Designing a minibinder against a DUF1492 domain-containing protein

The binder covers a helical surface on its target, a DUF1492 domain-containing protein. One end of this surface is rich in acidic side chains, with a lysine among them. The middle offers nonpolar side chains beside an arginine, and the other end is more polar.

Target sequence: MLNQEVEPIKEEGVKVTAKEYLLQIKEQKQNIRKQEEYIQRLRDSLTIAGISYDKERIQSSPDPDKFAKIFGQIDEEEQRLEDMKTRFVNTRVKIINQIHQLAEEKHQNVLYLVYVDDKTLKKASQEMCFSYEYVKELHGAALQAFDLMFPPQSA

Starting binder, 63 residues: SPSARRFLRTMGEIAADLTEMAAAAIKEGSSASLTYARWLIPEIELVIELMEEEIEREARKAQ

Predicted structure:
Amino acid sequence: MLNQEVEPIKEEGVKVTAKEYLLQIKEQKQNIRKQEEYIQRLRDSLTIAGISYDKERIQSSPDPDKFAKIFGQIDEEEQRLEDMKTRFVNTRVKIINQIHQLAEEKHQNVLYLVYVDDKTLKKASQEMCFSYEYVKELHGAALQAFDLMFPPQSA
Amino acid sequence: SPSARRFLRTMGEIAADLTEMAAAAIKEGSSASLTYARWLIPEIELVIELMEEEIEREARKAQ
Repeated sequence: MLNQEVEPIKEEGVKVTAKEYLLQIKEQKQNIRKQEEYIQRLRDSLTIAGISYDKERIQSSPDPDKFAKIFGQIDEEEQRLEDMKTRFVNTRVKIINQIHQLAEEKHQNVLYLVYVDDKTLKKASQEMCFSYEYVKELHGAALQAFDLMFPPQSA
Repeated sequence: SPSARRFLRTMGEIAADLTEMAAAAIKEGSSASLTYARWLIPEIELVIELMEEEIEREARKAQ
């Protein structure tokens, strides 16, 4: 269970903690979902009385100039979505590589499950076959190890 | 396109990592290398999906 209220570092433009850095995966996933929903709303606006208009049918729509503009906007927003998804993959691959460099395998596993695989600490503890309380301690130790190995000025 | 360049970079990084893991597994007999390779499988699948979406987008532009 991740706490989002520690964004003051972003507001100050200073250092980013290991936890804040690792949470960027979840933030990017949420932003991607929001962008997908926005594009769907734009596409829904092209459906009138159960008829979906596409580029080939734009001339037969009730307002061809308006529908052409909406198609152009959809194209732009789909390009932005693709850029967001590309960044999301690049971020995940980089973080997986960083996690793998940690010395302790238990640290690697808990950070992967929580931040890359988007598991709660309780779910991670079940998968790792450890008590929830132990995994809470392990998670804190893993974040310290990550922060030591990848301090903000080295990014 | 910027997206195409990023796909190539991402695939290149994954390929380099897998090559290092294969070498480490041979030299050290380490299961950790197999775990890391397994963690990259979902990322490979996502890159493939993004490439398929880019191919479809380019086909629409060719109209």

All structures and binding effects here are computed rather than measured, and may be mistaken.

The starting binder lays two helices against the target. On helix 1, F7 lies against target E82 and T86, and I14 against target V93. Helix 2 runs the length of the site, from Y36 beside target H100 to R60 beside target E78. Substitutions always refer to the binder, and each candidate is made from, and compared with, the best design so far.

1. Can the W39V + E53Y candidate out-bind the starting design in the model? Prediction: No, it falls far short. On helix 2, W39 originally rests against target I96, Q108, N109 and Y112, while E53 forms a salt bridge with target K85. The candidate cannot be placed reliably, so its contacts are unknown. Valine probably covers too little of the tryptophan's patch, and tyrosine lacks the charge for the bridge; either could matter.

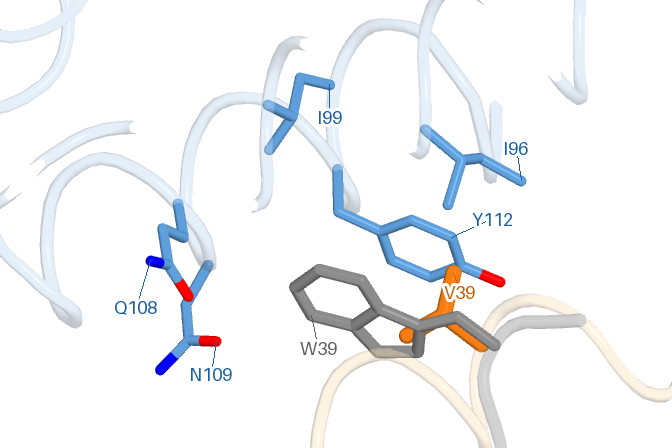
W39V laid onto the earlier pose near target I96, Q108, N109 and Y112, with the old side chain gray, the new one orange and target residues blue. Each close-up shows one of several predicted models, with close polar atoms joined by dashes; some don't hold up in repeat predictions, and the text doesn't count them.

2. Is the L50F + E54D candidate expected to be a stronger binder? Prediction: Yes, stronger. On helix 2, L50 touched only target K85, whereas F50 also reaches target F88 and V89, and binder V47 now meets that valine too. D54, like the glutamate before it, sits near the negative charge of target E82. The ring's broader nonpolar packing is the likelier explanation, though it is not tested alone. Both substitutions are carried forward.

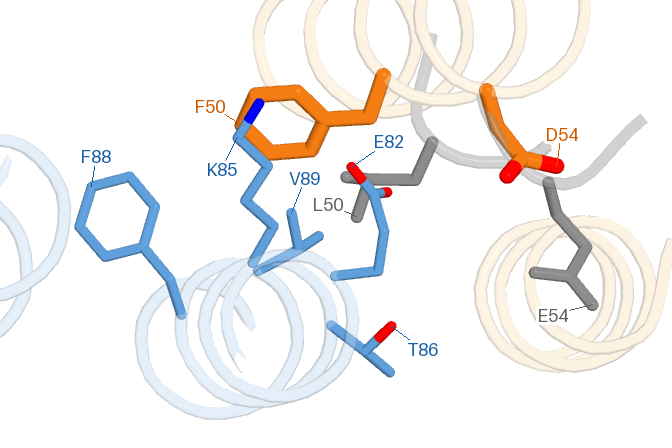
L50F + E54D with target E82, K85, F88 and V89.

3. Is the R6H + R57M candidate going to bind the target worse in the model? Prediction: No, about equally. Position 6, on helix 1, trades a salt bridge with target D83 for contact with target T86. On helix 2, M57 still lies against target E78 and E82 but loses the arginine's bridges to both. These charge pairs may contribute little, or the new contact may compensate. Neither substitution is kept.

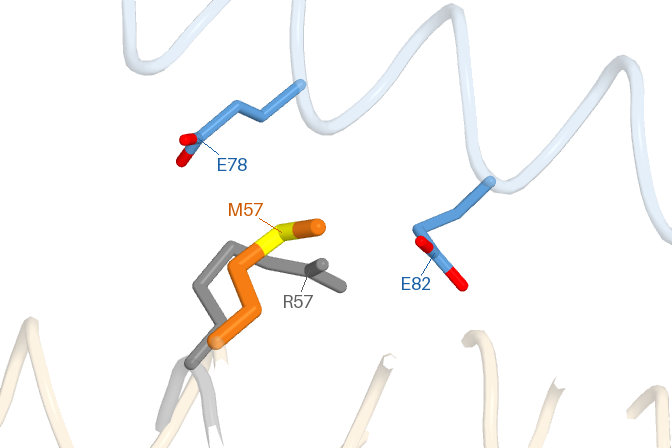
R57M with target E78 and E82.

4. In the computational model, does R6T + E43D tighten or loosen the complex? Prediction: It loosens the complex. T6 touches target T86 in place of the bridge to target D83. In the middle of helix 2, the shorter D43 keeps the bridge to target R92 but no longer reaches I96. Binder L46 and R57 also lose packing, against target V89 and E82 respectively. The losses may add up, but neither substitution can be singled out.

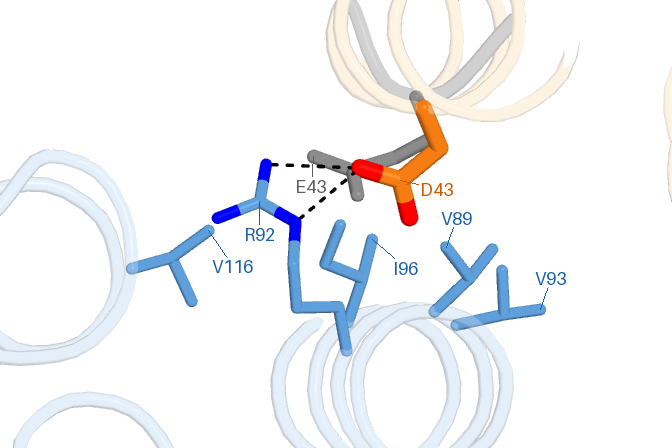
E43D with target V89, R92, V93 and I96.

5. Does R6H + L46F improve predicted binding? Prediction: No, it binds worse. H6 again exchanges the bridge to target D83 for contact with T86. On helix 2, F46 keeps the leucine's contact with target F88 but meets R92 instead of V89, and binder V47 loses that valine as well. Since R6H is tolerated in candidate 3, albeit with another partner, the bulky ring at 46 is the likelier cause.

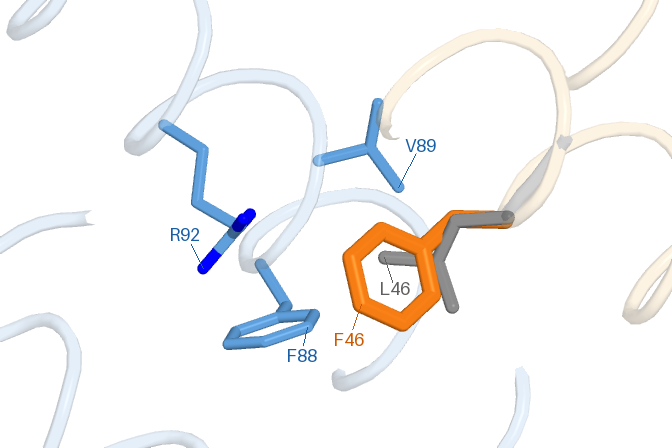
L46F with target F88, V89 and R92.

6. What does F50H + E53K do to the modelled interaction? Prediction: It loosens the interaction greatly. The more polar H50 stays against target K85 but gives up F88 and V89. K53 replaces a salt bridge to target K85 with a positive charge beside it. Lost nonpolar packing and new repulsion plausibly both contribute.

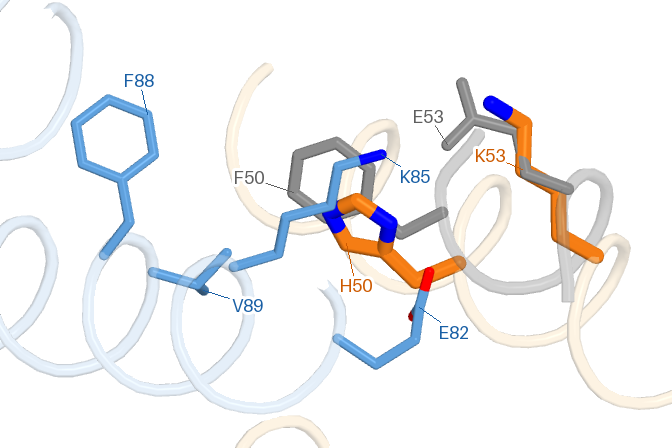
F50H + E53K with target E82, K85, F88 and V89.

7. Can the E43R + E53I candidate out-bind the best design so far in the model? Prediction: No, it falls short by a wide margin. The two glutamates paired with target R92 and K85, respectively. No dependable arrangement emerges for the candidate, so the explanation rests on chemistry: R43 would face another arginine, and I53 cannot complement a lysine's charge.

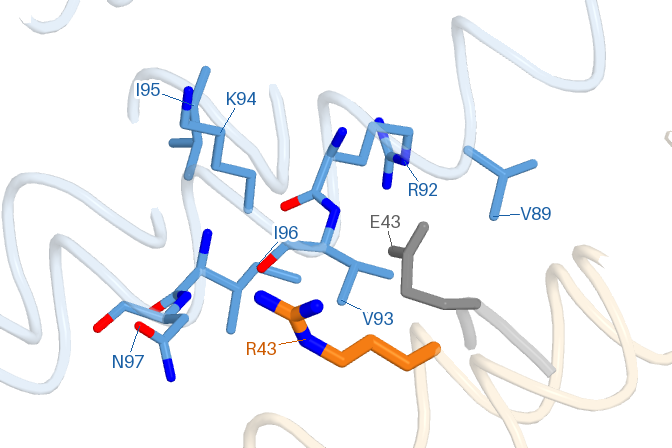
E43R laid onto the earlier pose near target R92, V93 and I96.

8. Is the Y36R + R57A candidate computed to be a stronger binder? Prediction: No, it is weaker. Early in helix 2, Y36 touched target I96, N97 and H100 and hydrogen-bonded to N97; R36 loses both that bond and the isoleucine. A57 gives up the contacts with target E78 and E82, although binder K61 picks up a bridge to the former. Reduced packing at either position could explain the result.

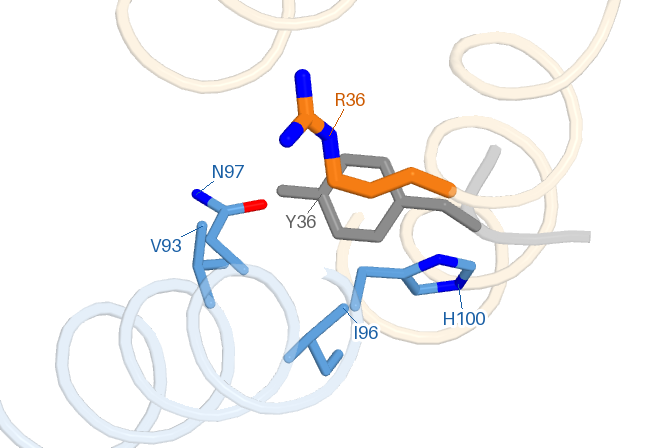
Y36R with target I96, N97 and H100.

9. Is the Y36F + E43D candidate expected to bind the target worse? Prediction: No, far better. Lacking the hydroxyl, F36 leaves target N97 but stays against I96 and H100. D43 keeps its bridge to target R92 while releasing V93 and I96. On helix 1, S3 and M11 gain target Q79 and T86, and I14 moves from target V93 to V89. E43D also appears in the unsuccessful candidate 4, so Y36F, or the combination, may be what lets the helices settle differently. Both substitutions are carried forward.

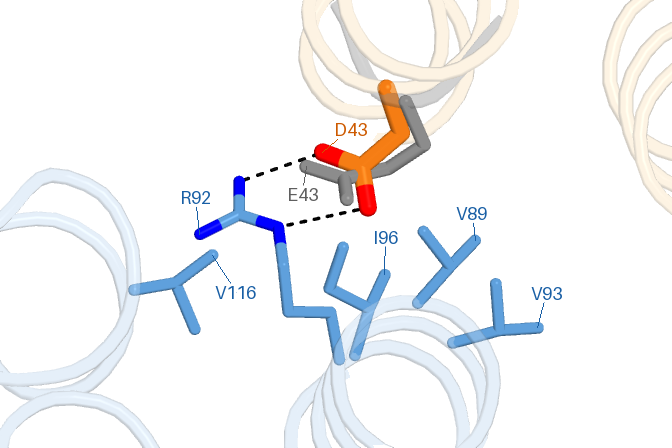
E43D beside target R92, with V89, V93 and I96 also drawn.

10. In the model, does M21R + V47I tighten or loosen the complex? Prediction: Neither; it holds about as well. On helix 1, M21 only grazed target V93 and N97, whereas R21 hydrogen-bonds to that asparagine. On helix 2, I47 rests on target V89 as the valine did, and binder M11 joins it there. A surface hydrogen bond competes with water, which may limit its value. Neither substitution is kept.

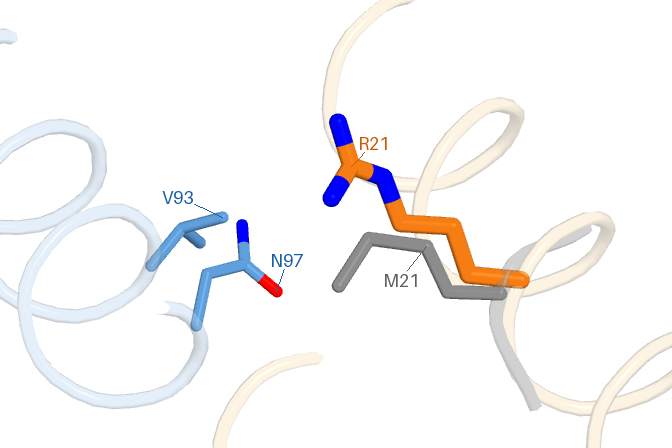
M21R with target V93 and N97.

11. Does M21R + K27R raise predicted binding? Prediction: No, it stays about the same. This time R21 merely brushes target N97, suggesting that its hydrogen bond in candidate 10 is marginal. Position 27, also on helix 1, makes no lasting contact as either lysine or arginine. Candidate 9 remains the best design so far.

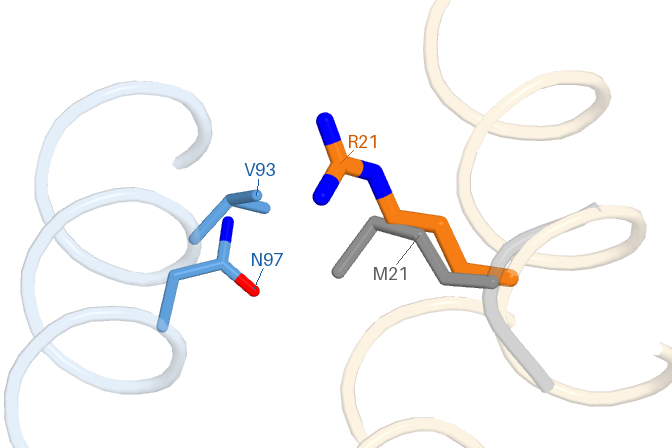
M21R shown beside target V93 and N97.

12. What does K27R + V47I do to the computed interaction? Prediction: Nothing notable; the interaction holds. Position 27 still does not engage the target, and I47 preserves the contact with target V89, again joined by binder M11. Together, candidates 10 to 12 suggest that all three substitutions are tolerated without adding much. None is carried forward.

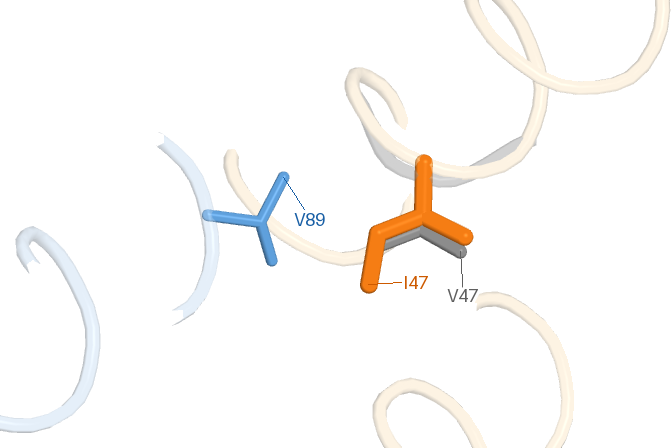
V47I with target V89.

13. Can the F36Y + F50L candidate out-bind the best design so far in the model? Prediction: No, it falls far short. Both positions return to their starting residues, and the binder shifts on the target. Y36 leaves target I96 and hydrogen-bonds to Q108, while L50 loses target F88 and V89. The result fits a preference for phenylalanine packing at these positions, without showing how the cost divides between them.

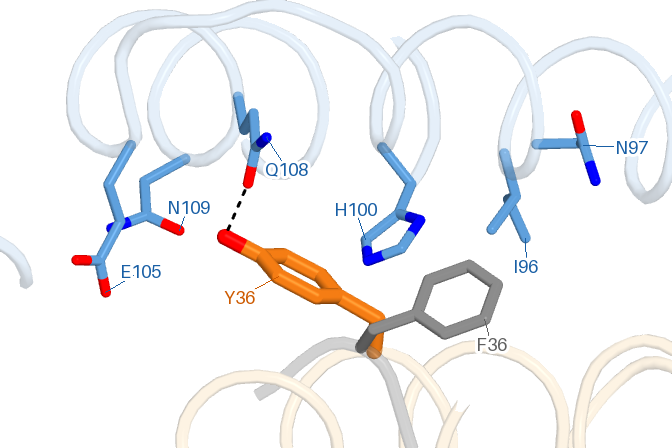
F36Y with target I96, H100 and Q108.

14. Is the F7K + Q63K candidate modelled as a stronger binder? Prediction: No, it is much weaker. On helix 1, F7 lay against target E82 and K85, but K7 finds no stable partner, and binder S3 loses its contacts with target Q79 and E82. Position 63, in the terminal loop, has no persistent contact before or after, so F7K is the probable cause. Even charged target side chains have nonpolar stems that a ring can cover.

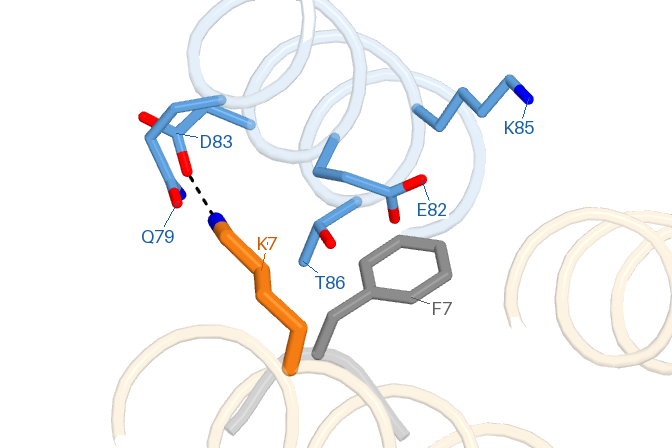
F7K with target Q79, E82, K85 and T86.

15. Is the D43E + R57K candidate going to bind worse in the model? Prediction: No, about equally. E43 keeps the bridge to target R92 and regains I96. K57 forms a bridge to target E78 as binder K61 loses its own, and remains near the like charge of target K85. Either acid seems to serve at 43, which points further toward Y36F as the main contributor in candidate 9. Neither new substitution is kept.

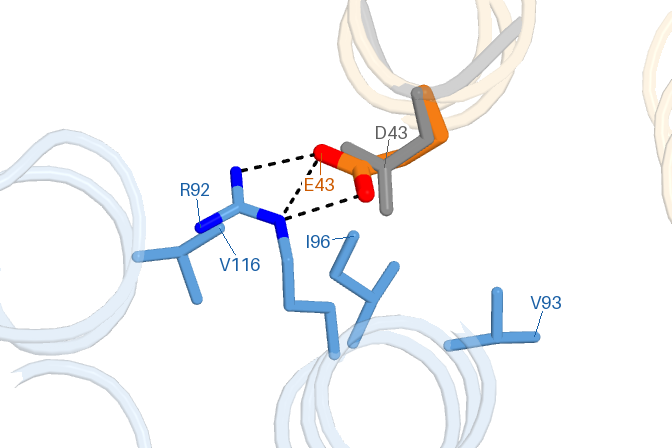
D43E with target R92, V93 and I96.

16. Does A32H + F50Q tighten or loosen the modelled complex? Prediction: It loosens the complex greatly. On helix 2, A32 hardly reached target H100 and E105, whereas H32 presses on target E105 and hydrogen-bonds to Q108. Q50 loses target F88 and V89, bonding instead to target T86 and the backbone of E82, and the binder changes position. The new polar contacts apparently cannot replace the ring's packing, though H32 may carry its own cost.

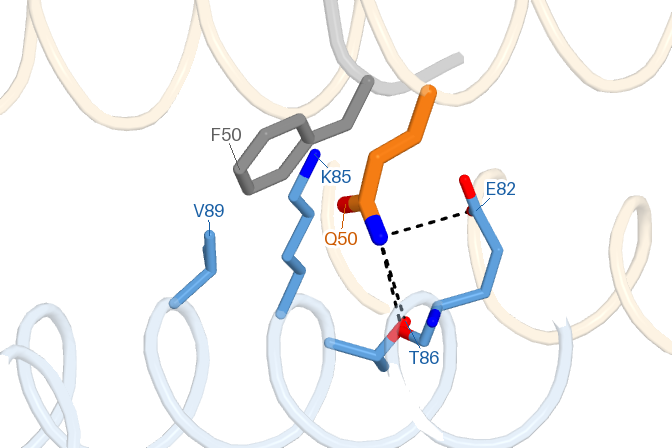
F50Q near target E82, K85, T86 and V89, with the old binder laid onto the new pose.

17. Does F50Q + R57Q make for better predicted binding? Prediction: No, it binds far worse. F50 covered target K85, F88 and V89, and R57 leaned on target E78. The candidate's placement is too uncertain to assign new contacts. Position 57 accepts methionine and lysine in other candidates, while every candidate that replaces F50 fares far worse, so the missing ring is the main suspect.

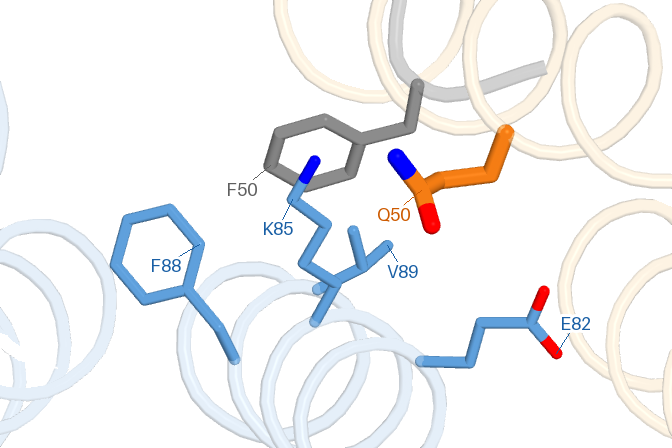
F50Q with target E82, K85, F88 and V89.

18. What does M21Y + A32N do to the predicted interaction? Prediction: It loosens the interaction. Two positions that only skimmed the target now engage it: Y21 hydrogen-bonds to target N97 and touches H100, and N32 hydrogen-bonds to target Q108 and touches E105. Meanwhile, binder S3 loses target Q79 and its hydrogen bond to E82, and binder M11 loses target T86. Gains at one end may unsettle the other, but the contacts do not clearly explain the result.

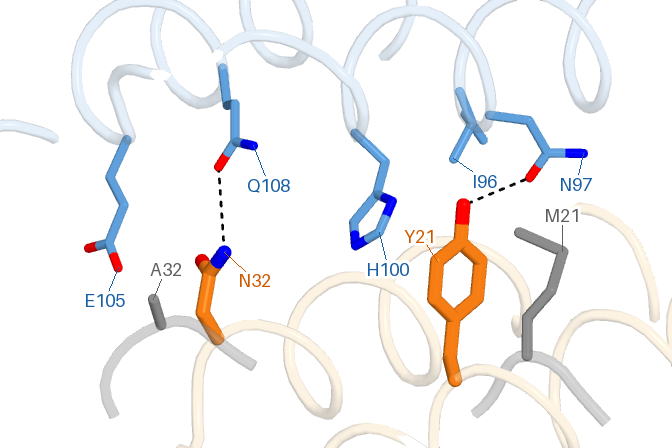
M21Y + A32N near target N97, H100, E105 and Q108, with the old binder laid onto the new pose.

The best design overall is candidate 9, which carries Y36F + E43D + L50F + E54D. It is predicted to bind far better than the start, and its interface is modelled with confidence.

Final sequence: SPSARRFLRTMGEIAADLTEMAAAAIKEGSSASLTFARWLIPDIELVIEFMEEDIEREARKAQ

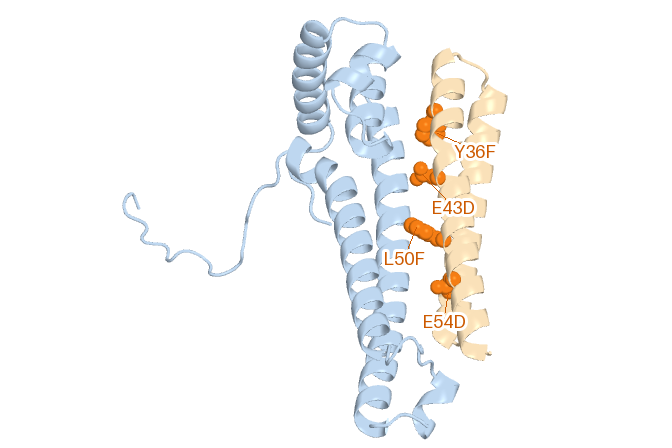
The whole final complex, with the target pale blue, the binder pale orange and the side chains that differ from the start as orange spheres.

The predictions favor a binder with aromatic side chains spread along the site: F7 against target E82 and K85, F50 across target K85, F88 and V89, F36 against target I96 and H100, and W39 on the patch around target I96 and Y112. Between them, aliphatic residues suit binder positions 46 and 47, with leucine at the first and valine or isoleucine at the second. The predictions also favor acids opposite the target's positive charges: aspartate or glutamate at 43 for target R92, and glutamate at 53 for target K85. Because substitutions come in pairs, these individual preferences are inferences.

Binder positions 21, 27 and 57 allow some variation, and extra hydrogen bonds around the rim bring no predicted gain. What the predictions advise against is shrinking the aromatic residues or making them more polar, crowding position 46 with a ring, and removing or reversing the negative charges at 43 and 53.